Mutating a nanobody against a bacterial glutathione S-transferase

A surface that mixes acidic loops, exposed backbone and aromatic rings poses an awkward chemical problem: a binder must cover the greasy parts without stranding polar groups away from water. Here that surface belonged to a glutathione S-transferase from Pseudomonadota, and the binder was a nanobody.

Target sequence: MYKLYGSLGAASLAPHCVLEASGEPYEFIPVNISDEVERDPEYLKLNPHGRVPTLVMGGEVMMESAAISMYLADKHPEANLSPALDDPQRWEYLQWMTYLTNTLQETMLLKRYSSGYTTDTDTSAVSDSAATRLTQILHVLDAGLQKHVGPFFLGDNLSTVDIYLNMVLGWDPDIGAGASETKDWPNVRKNYDALFSRKDVAKILLENDFPGPVS

Starting nanobody: EVQLVESGGGLVQPGGSLRLSCAASGFTFSRYAMGWFRQAPGQEREFVALIRRNADRTDYSDSAKGRFTISRDNAKNTVYLQMNSLKPEDTGVYFCAAIWFGPGLLSERFADYWGQGTQVTVSS

The predicted pose of the binder on its target:
């Protein structure tokens, strides 16, 4: 039985969606990741940074949202959320998953949580630089989504890439989750709109209060 | 221009009640979680209560559980905090906040918009 340590709306969202889609039994264990709350020493044994997500599976403990999401999707191929190792699209899947966690997510954190990236009390230089980089990243993502027929990064079928993309973009009220500003990136908007077509994913998005259509 | 305007603060005896209101404008109120935070003299601002955008989930600090109730009226763009069984340690400035989707919804760090605050004083 899987245990997913998470916080609603946080980086646990993507692996949570993959777990639900897997059909496997799991427990979602909430962790308070507020800066004002000292971390439980027992939780720090599982995740040394005191962050989420953390996956516990038997005696093994795994951190890193993208790694957990990819592992679970590969472990449960019946969920149809990742291409197999020998699939012609496997290299695209790996490219985009890495781009999303290494390039998009980090830039989003610089923009949204700038105080963690500078000792200056005026964080605007960091957030302004990150906002410019996000615009460039969105152009790359929008162009990447244009490559295939269909609304998803790999074509007609939703994968972990699309879930991860929308988790990260959802953190910014100006850009993601169907915000009006995404009109400059129509393929990103189309991807977001199509995300809710898969009921198992949509269930978890709604449970996490993801900013999107409500019934 | 985004505005969050708190009202309903005041002086009250221990054991008394107050109902705070926060009227919002300048943003799509129904897409934000709404929260109440407070700051006692000489203290950092601390979380009190949160209500999710669909009003289907609420969160409370340990000190607020059982005594305070957060609610929202999306048609009036207003969030409320009913405070019962007030204690002197509840004294402080109470701030309304609009909080977008993301990690750490219980932290002031993640609030996108703030009101100017309303004073609550509990003393005999």
């Amino acid at each position: 039985m899987y245990k997913l340590y998470g916080s609603l709306g946080a980086a646990s969202l993507a692996p949570h969606c993959v777990l639900e889609a897997s059909g496997e039994p799991y427990e979602f264990i909430p962790v308070n990741i507020s800066d004002e709350v000292e971390r439980d020493p027992e939780y720090l044994k599982l995740n040394p940074h005191g962050r989420v997500p953390t996956l516990v599976m038997g005696g093994e403990v795994m951190m890193e949202s993208a790694a957990i999401s990819m592992y679970l999707a590969d472990k449960h191929p019946e969920a149809n959320l990742s291409p197999a190792l020998d699939d012609p699209q496997r290299w695209e899947y790996l490219q985009w998953m890495t781009y999303l966690t290494n390039t998009l997510q980090e830039t989003m954190l610089l923009k949204r949580y700038s105080s963690g990236y500078t000792t200056d009390t005026d964080t605007s230089a960091v957030s302004d630089s990150a906002a410019t980089r996000l615009t460039q990243i969105l152009h790359v993502l929008d162009a990447g989504l244009q490559k295939h027929v269909g609304p998803f990064f790999l074509g007609d079928n939703l994968s972990t890439v699309d879930i991860y993309l929308n988790m990260v973009l959802g953190w910014d009220p100006d850009i993601g989750a169907g915000a009006s500003e995404t009109k400059d990136w129509p393929n990103v908007r189309k991807n977001y709109d199509a995300l809710f077509s898969r009921k198992d994913v949509a269930k978890i998005l709604l449970e996490n209060d993801f900013p999107g259509p409500v019934s | 221009e985004v505005q969050l305007v708190e009202s309903g603060g005041g002086l009250v005896q221990p054991g008394g009640s107050l109902r705070l209101s926060c009227a919002a404008s300048g943003f799509t109120f129904s897409r934000y979680a709404m929260g109440w935070f407070r700051q006692a003299p000489g203290q950092e601002r601390e979380f009190v209560a949160l209500i999710r955008r669909n009003a289907d989930r609420t969160d409370y600090s340990d000190s607020a559980k059982g005594r305070f109730t957060i609610s929202r009226d999306n048609a009036k763009n207003t969030v409320y905090l009913q405070m019962n069984s007030l204690k002197p340690e509840d004294t402080g400035v109470y701030f309304c906040a609009a909080i977008w989707f993301g990690p750490g919804l219980l932290s002031e760090r993640f609030a996108d918009y703030w009101g100017q605050g309303t004073q609550v004083t509990v003393s005999s």

All structures were modeled, so every effect on binding is a prediction rather than a measurement. Residues are numbered sequentially along each chain, not by an antibody scheme. Each mutant was made from, and compared with, the best design so far, called the parent.

Arg53Asn, in the binder's CDR2 loop, was predicted to bind better than the parent. Arginine had made a salt bridge to target Asp209 and hydrogen bonds to Asp209 and Phe210, whereas asparagine only grazed Asp209. Elsewhere, binder Arg31 and Arg109 gained hydrogen bonds to target Gly212 and Ser115, which may have compensated. The mutation was kept.

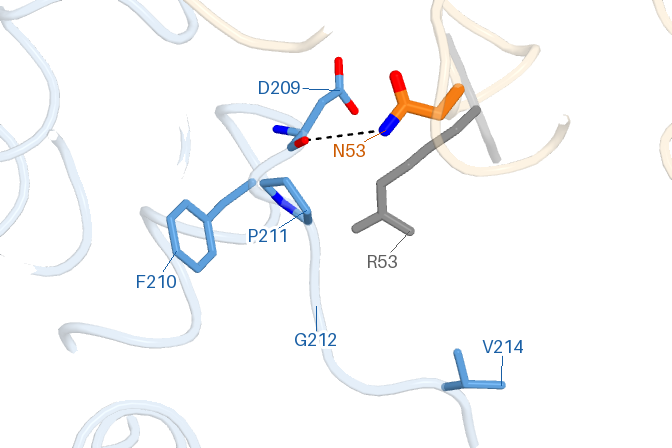
Arg53Asn near target Asp209 and Phe210, with the old side chain gray, the new one orange and target residues blue. The close-ups each come from a single predicted structure, whose polar contacts are dashed; the description keeps to bonds found in a majority of the models.

Carrying Ile99Asp/Phe101Leu/Glu108Ser in CDR3, the binder was expected to attach far less firmly, and it could not be placed reliably. Binder Phe101 had nestled among target Gly9, Gly170, Trp171 and Asp209 through Pro211, while binder Ile99 had no lasting contact. Losing the ring was a plausible cause, though the three mutations were not separated.

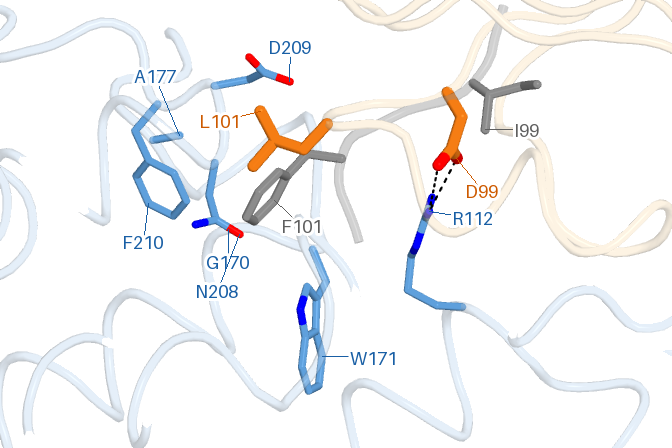
Phe101Leu and Ile99Asp with target Arg112, Trp171 and Phe210.

With Phe101Leu alone in place, the binder fell far below the parent in predicted binding. Of the ring's target partners, leucine retained only Asp209. Hydrophobic character was evidently not enough, and the pocket seemed to need a broad, flat side chain.

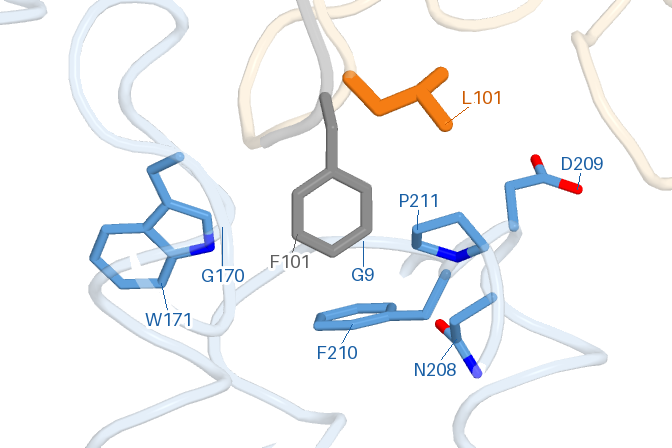
Phe101Leu among target Gly9, Trp171, Asp209 and Phe210.

For Asp56Ser/Pro103Met/Leu106Tyr, the computed verdict was detrimental. Binder Pro103 had rested against target Ala10, Tyr113 and Trp171, but methionine engaged only Tyr113. The new tyrosine leaned on target Ser34, and binder position 56 made no steady contact either way. Loss of the proline's compact fit was a likely cost.

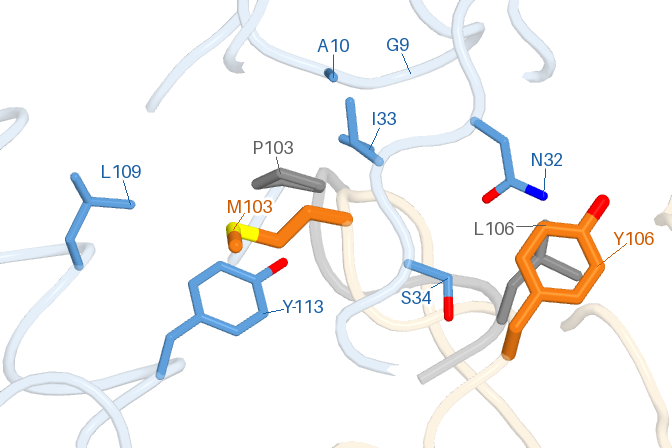
Pro103Met and Leu106Tyr with target Ala10, Ser34 and Tyr113.

The Arg52Tyr mutant was judged about equivalent to the parent in predicted binding. Arginine had only brushed target Leu8 and Asp209, and tyrosine settled against Asp209. Binder Asn53 gained a backbone hydrogen bond there, but contacts with target Glu207 and Asp35 were lost, perhaps canceling the gain. The parent stayed.

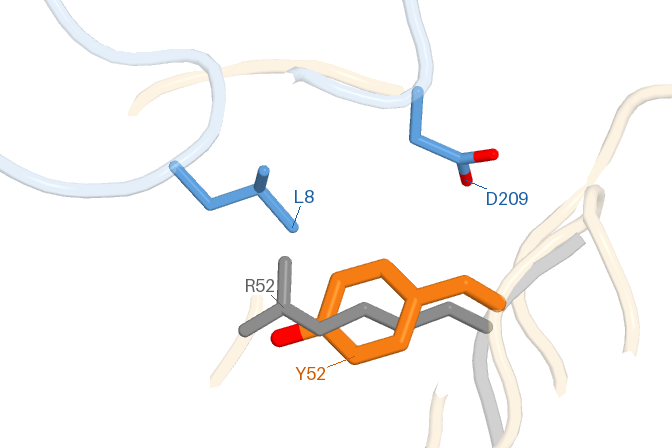
Arg52Tyr beside target Leu8 and Asp209.

Carrying Pro103Met alone, the binder was predicted to hold far less firmly. Methionine touched target Trp171 and made a backbone hydrogen bond to Gly9, but gave up Ala10 and Tyr113. Neighboring binder residues Trp100 and Phe101 also lost some packing, suggesting that the rigid proline had helped to seat the loop.

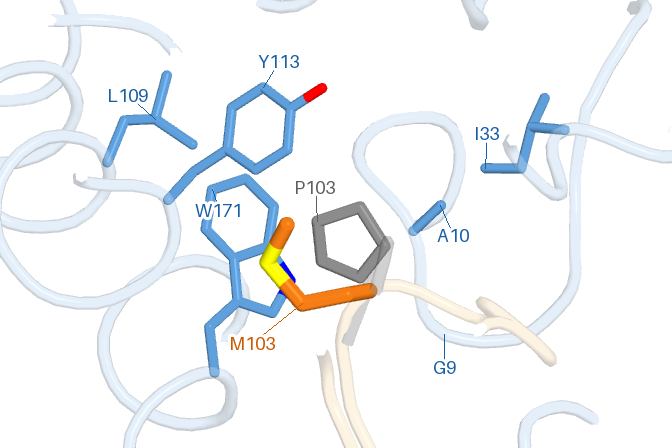
Pro103Met with target Gly9, Ala10, Tyr113 and Trp171.

With Arg31Tyr/Trp100His/Phe101Leu, the modeled binder greatly underperformed the parent, and no dependable arrangement emerged. Binder Arg31 had reached target Gly212 and Val214. Binder Trp100 had hydrogen-bonded to the backbone of target Gly170 while lying against Trp171, Asp172, Pro173 and Pro211. Shrinking two adjacent aromatics probably removed much of the core, although Phe101Leu had been very costly even alone.

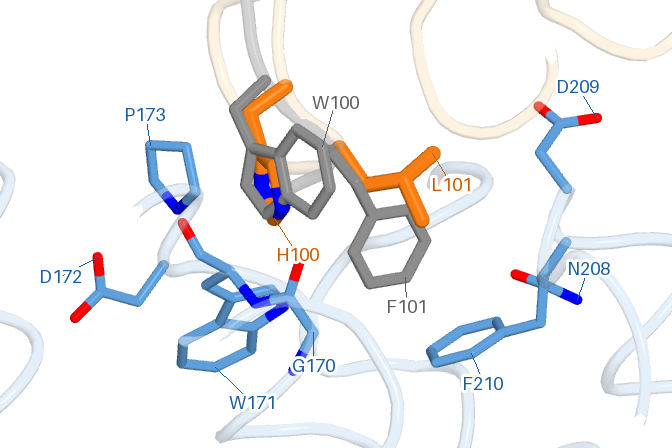
Trp100His and Phe101Leu with target Gly170, Trp171 and Pro173.

The prediction for Asp56Ser/Phe101Leu was strongly detrimental. Binder position 56 again stayed out of the interface, and leucine merely skimmed target Gly170 and Asp209. Binder Arg31 found target Ser180 and Glu181, but these polar contacts apparently could not replace a filled pocket.

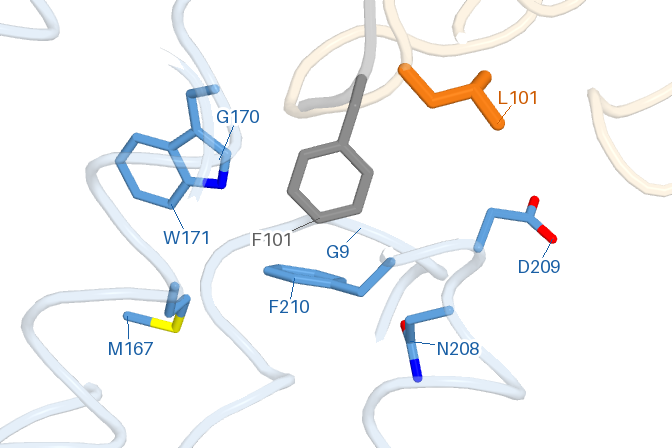
Phe101Leu with target Gly170, Trp171 and Asp209.

Predicted binding of Trp100Arg/Ser107Tyr was judged far worse than the parent's. The new arginine hydrogen-bonded to the backbone of target Gly176 and Ala177, keeping Pro211 but abandoning the stretch from Gly170 to Pro173. Tyrosine replaced a hydrogen bond to target Asp35 with packing. A narrow, flexible arginine was probably a poor substitute for the indole ring, though either mutation could have contributed.

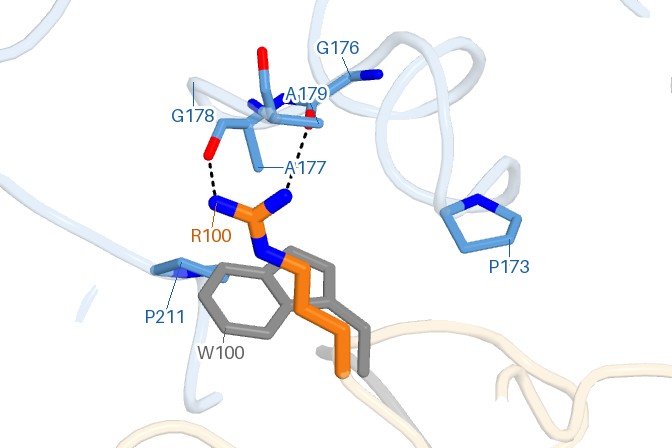
Trp100Arg near target Gly176, Ala177 and Pro211, with the old binder laid onto the new pose.

Carrying Arg52Tyr/Arg57Ile/Glu108Ser, the binder was expected to attach more firmly. Its Tyr52 and Ile57 both lay against target Leu8, at the price of the bonds that Arg57 had made to target Glu207 and Asp209. Binder Glu108 had held a negative charge near target Glu36, and serine offered a hydrogen bond instead. Nonpolar packing and relief of repulsion may both have helped, and since Arg52Tyr alone had been neutral, the gain seemed to need at least one companion. This mutant became the parent.

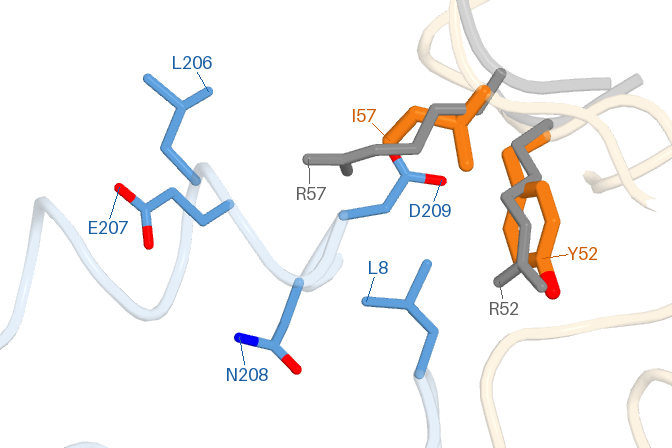
Arg57Ile and Arg52Tyr with target Leu8, Glu207 and Asp209.

With Asn53Asp/Trp100Tyr/Pro103Thr in place, the binder was predicted to fall far short of the parent, and its position became uncertain. Binder Asn53 had contacted target Asp209, so aspartate risked repulsion. The other mutations altered two residues that had rested on target Trp171. Any of the three could have done harm.

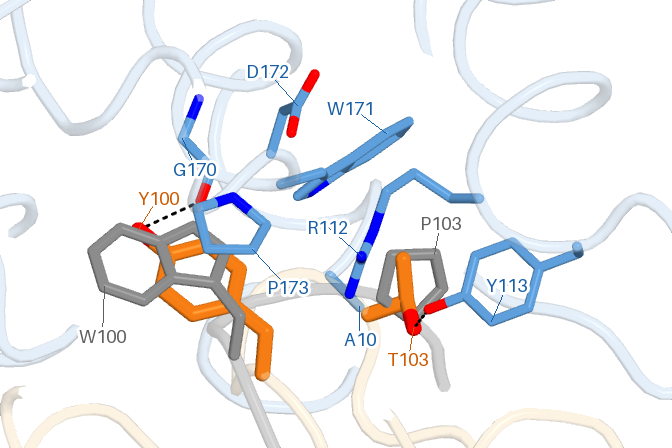
Trp100Tyr and Pro103Thr with target Ala10, Tyr113 and Trp171.

Tyr32Met/Phe110Val was computed to be strongly detrimental. Binder Tyr32 had only grazed target Pro173, and valine still met target Tyr113 as phenylalanine had, so the local contacts explained little. However, binder Trp100 lost target Pro211 and binder Phe101 lost target Trp171, hinting at an indirect disturbance of the core.

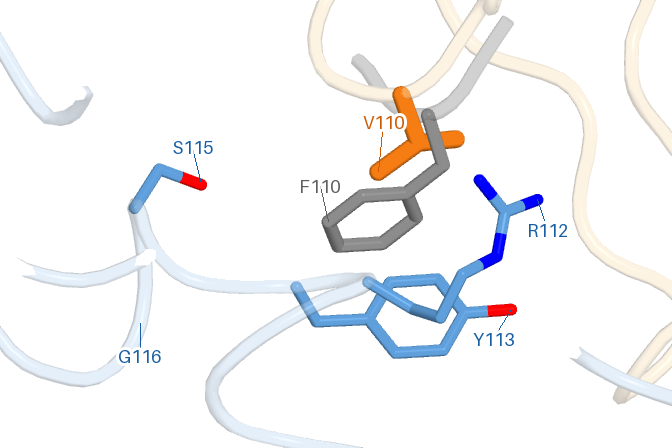
Phe110Val near target Arg112, Tyr113 and Ser115.

The Phe110Asn mutant was judged far worse in modeled binding. Asparagine stayed against target Tyr113 and added a hydrogen bond to Ser115, but the nanobody shifted. Its Tyr52 left target Leu8, and its Asn53 and Asn54 lost their backbone hydrogen bonds to target Asp209. The local gain seemed to come at the expense of CDR2's grip.

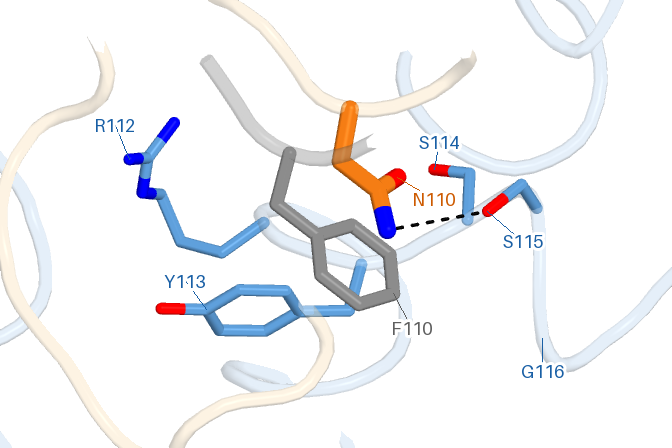
Phe110Asn beside target Tyr113 and Ser115.

Carrying Asn53Arg/Phe110Asn, the binder was predicted to attach more firmly than the parent. Its restored Arg53 formed a salt bridge with target Asp209 and hydrogen bonds to the backbone of Asp209 and Phe210, while its Asn110 rested on target Tyr113. Only Arg53 distinguished this mutant from the previous one, so it accounted for the rescue, perhaps by anchoring CDR2. Yet removing it had helped earlier, a reminder that a residue's value depends on the rest of the design. Both mutations were kept.

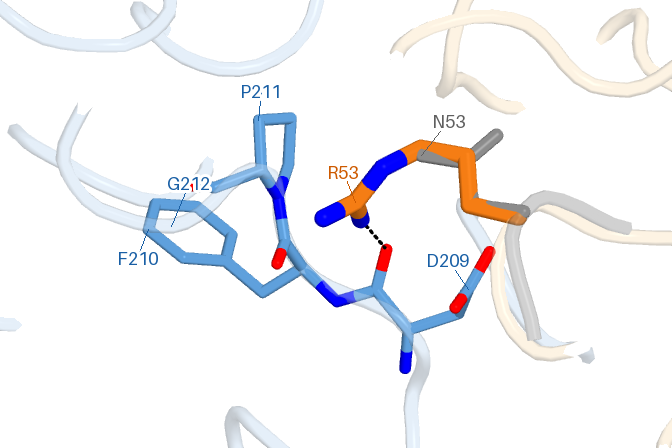
Asn53Arg with target Asp209 and Phe210.

With Arg31Ser/Asn54Arg/Gly102Leu, the modeled binder greatly underperformed its new parent. Serine lost the contact with target Val214, and binder position 54 lost its backbone hydrogen bond to target Asp209. Leucine pressed against target Gly9, Ala10 and Trp171, the nanobody moved, and its Pro103 left target Ala10 and Tyr113. Bulk in place of glycine may have wedged the loop out of position.

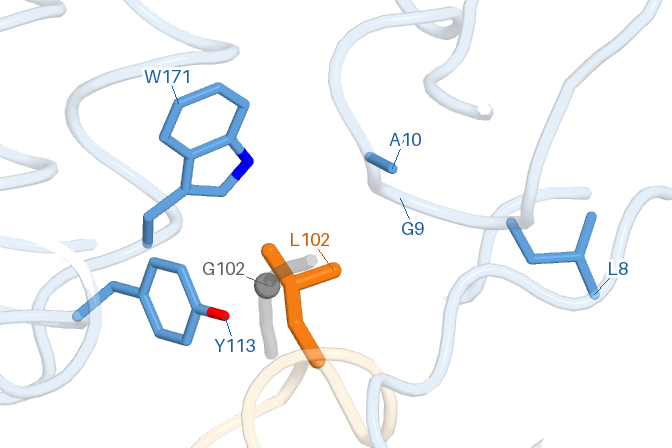
Gly102Leu among target Gly9, Ala10 and Trp171.

For Arg53Tyr/Arg109Leu, the computed verdict was strongly detrimental, with no trustworthy model of the complex. The two arginines had formed salt bridges to target Asp209 and Asp35, respectively. Neutralizing both probably cost the binder its attraction to two separate acidic loops.

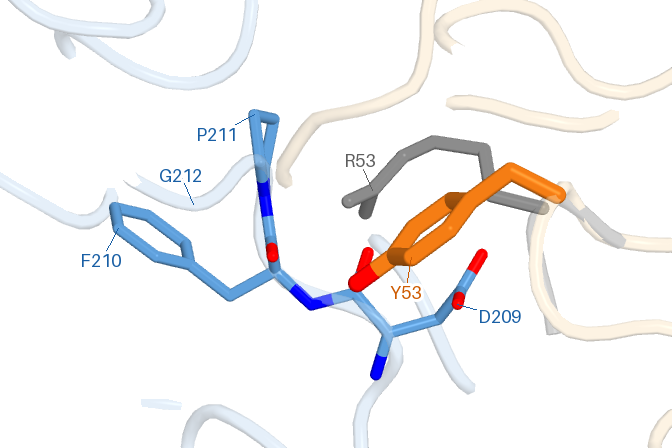
Arg53Tyr near target Asp209 and Phe210, with the mutant laid onto the parent's pose.

Predicted binding of Tyr52Asn/Pro103Val/Leu106Ser was judged far worse. Asparagine no longer reached target Leu8, and valine kept target Ala10 but traded Tyr113 and Trp171 for Ile33. Serine still hydrogen-bonded to target Ser34, while CDR2 lost backbone bonds to target Asp209. The lost packing may have mattered, but no single cause was isolated.

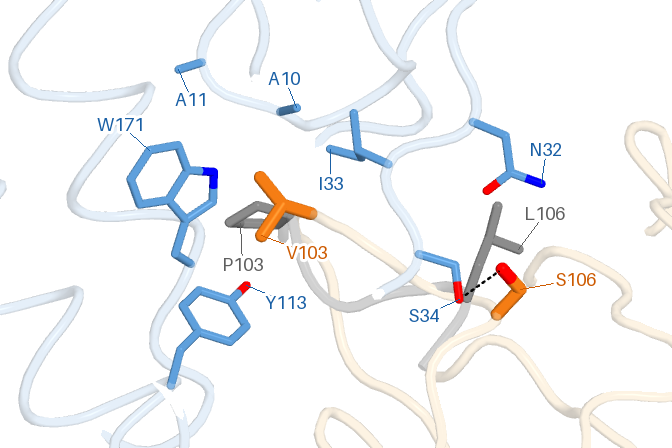
Pro103Val and Leu106Ser with target Ala10, Ile33 and Ser34.

Carrying Arg109Lys, the binder was expected to attach about as firmly as the parent. Lysine preserved the salt bridge to target Asp35 and also touched Ser115, suggesting that either positive side chain could serve. The mutation was not adopted.

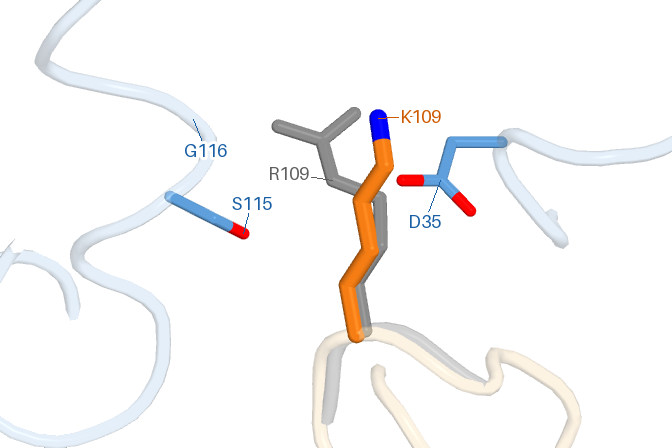
Arg109Lys with target Asp35 and Ser115.

The best design overall was therefore the one produced by Asn53Arg/Phe110Asn. Because position 53 had returned to arginine, it differed from the start by Arg52Tyr/Arg57Ile/Glu108Ser/Phe110Asn. It was predicted to bind far better than the starting nanobody, and its interface was modeled with confidence.

Final nanobody: EVQLVESGGGLVQPGGSLRLSCAASGFTFSRYAMGWFRQAPGQEREFVALIYRNADITDYSDSAKGRFTISRDNAKNTVYLQMNSLKPEDTGVYFCAAIWFGPGLLSSRNADYWGQGTQVTVSS

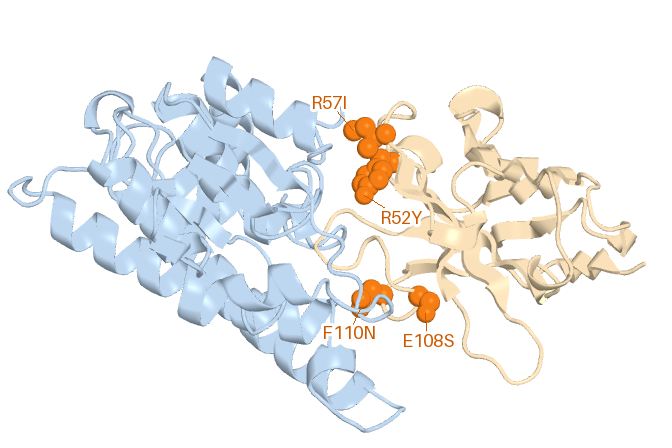
The whole final complex, with the target pale blue, the binder pale orange and side chains that differ from the start as orange spheres.

Taken together, the predictions favored a CDR3 core fitted around target Trp171. On the binder, that meant Trp100 for broad packing and a hydrogen bond, Phe101 to fill the pocket, a small Gly102 and a rigid Pro103. The evidence was firmest for Phe101 and Pro103, each of which was mutated alone.

Around that core, the models favored complementing the target's acids: binder Arg53 and the Asn54 backbone at target Asp209, arginine or lysine at binder position 109 for target Asp35, and neutral binder Ser108 beside target Glu36. Binder Tyr52 and Ile57 gave nonpolar cover to target Leu8, and binder Asp112, never varied, paired with target Arg112. Against target Tyr113, binder Asn110 was favored only alongside Arg53. The predictions disfavored mutants that shrank the core aromatics, replaced the proline, crowded the glycine position or removed the positive charges at 53 and 109 together, even when new contacts appeared elsewhere.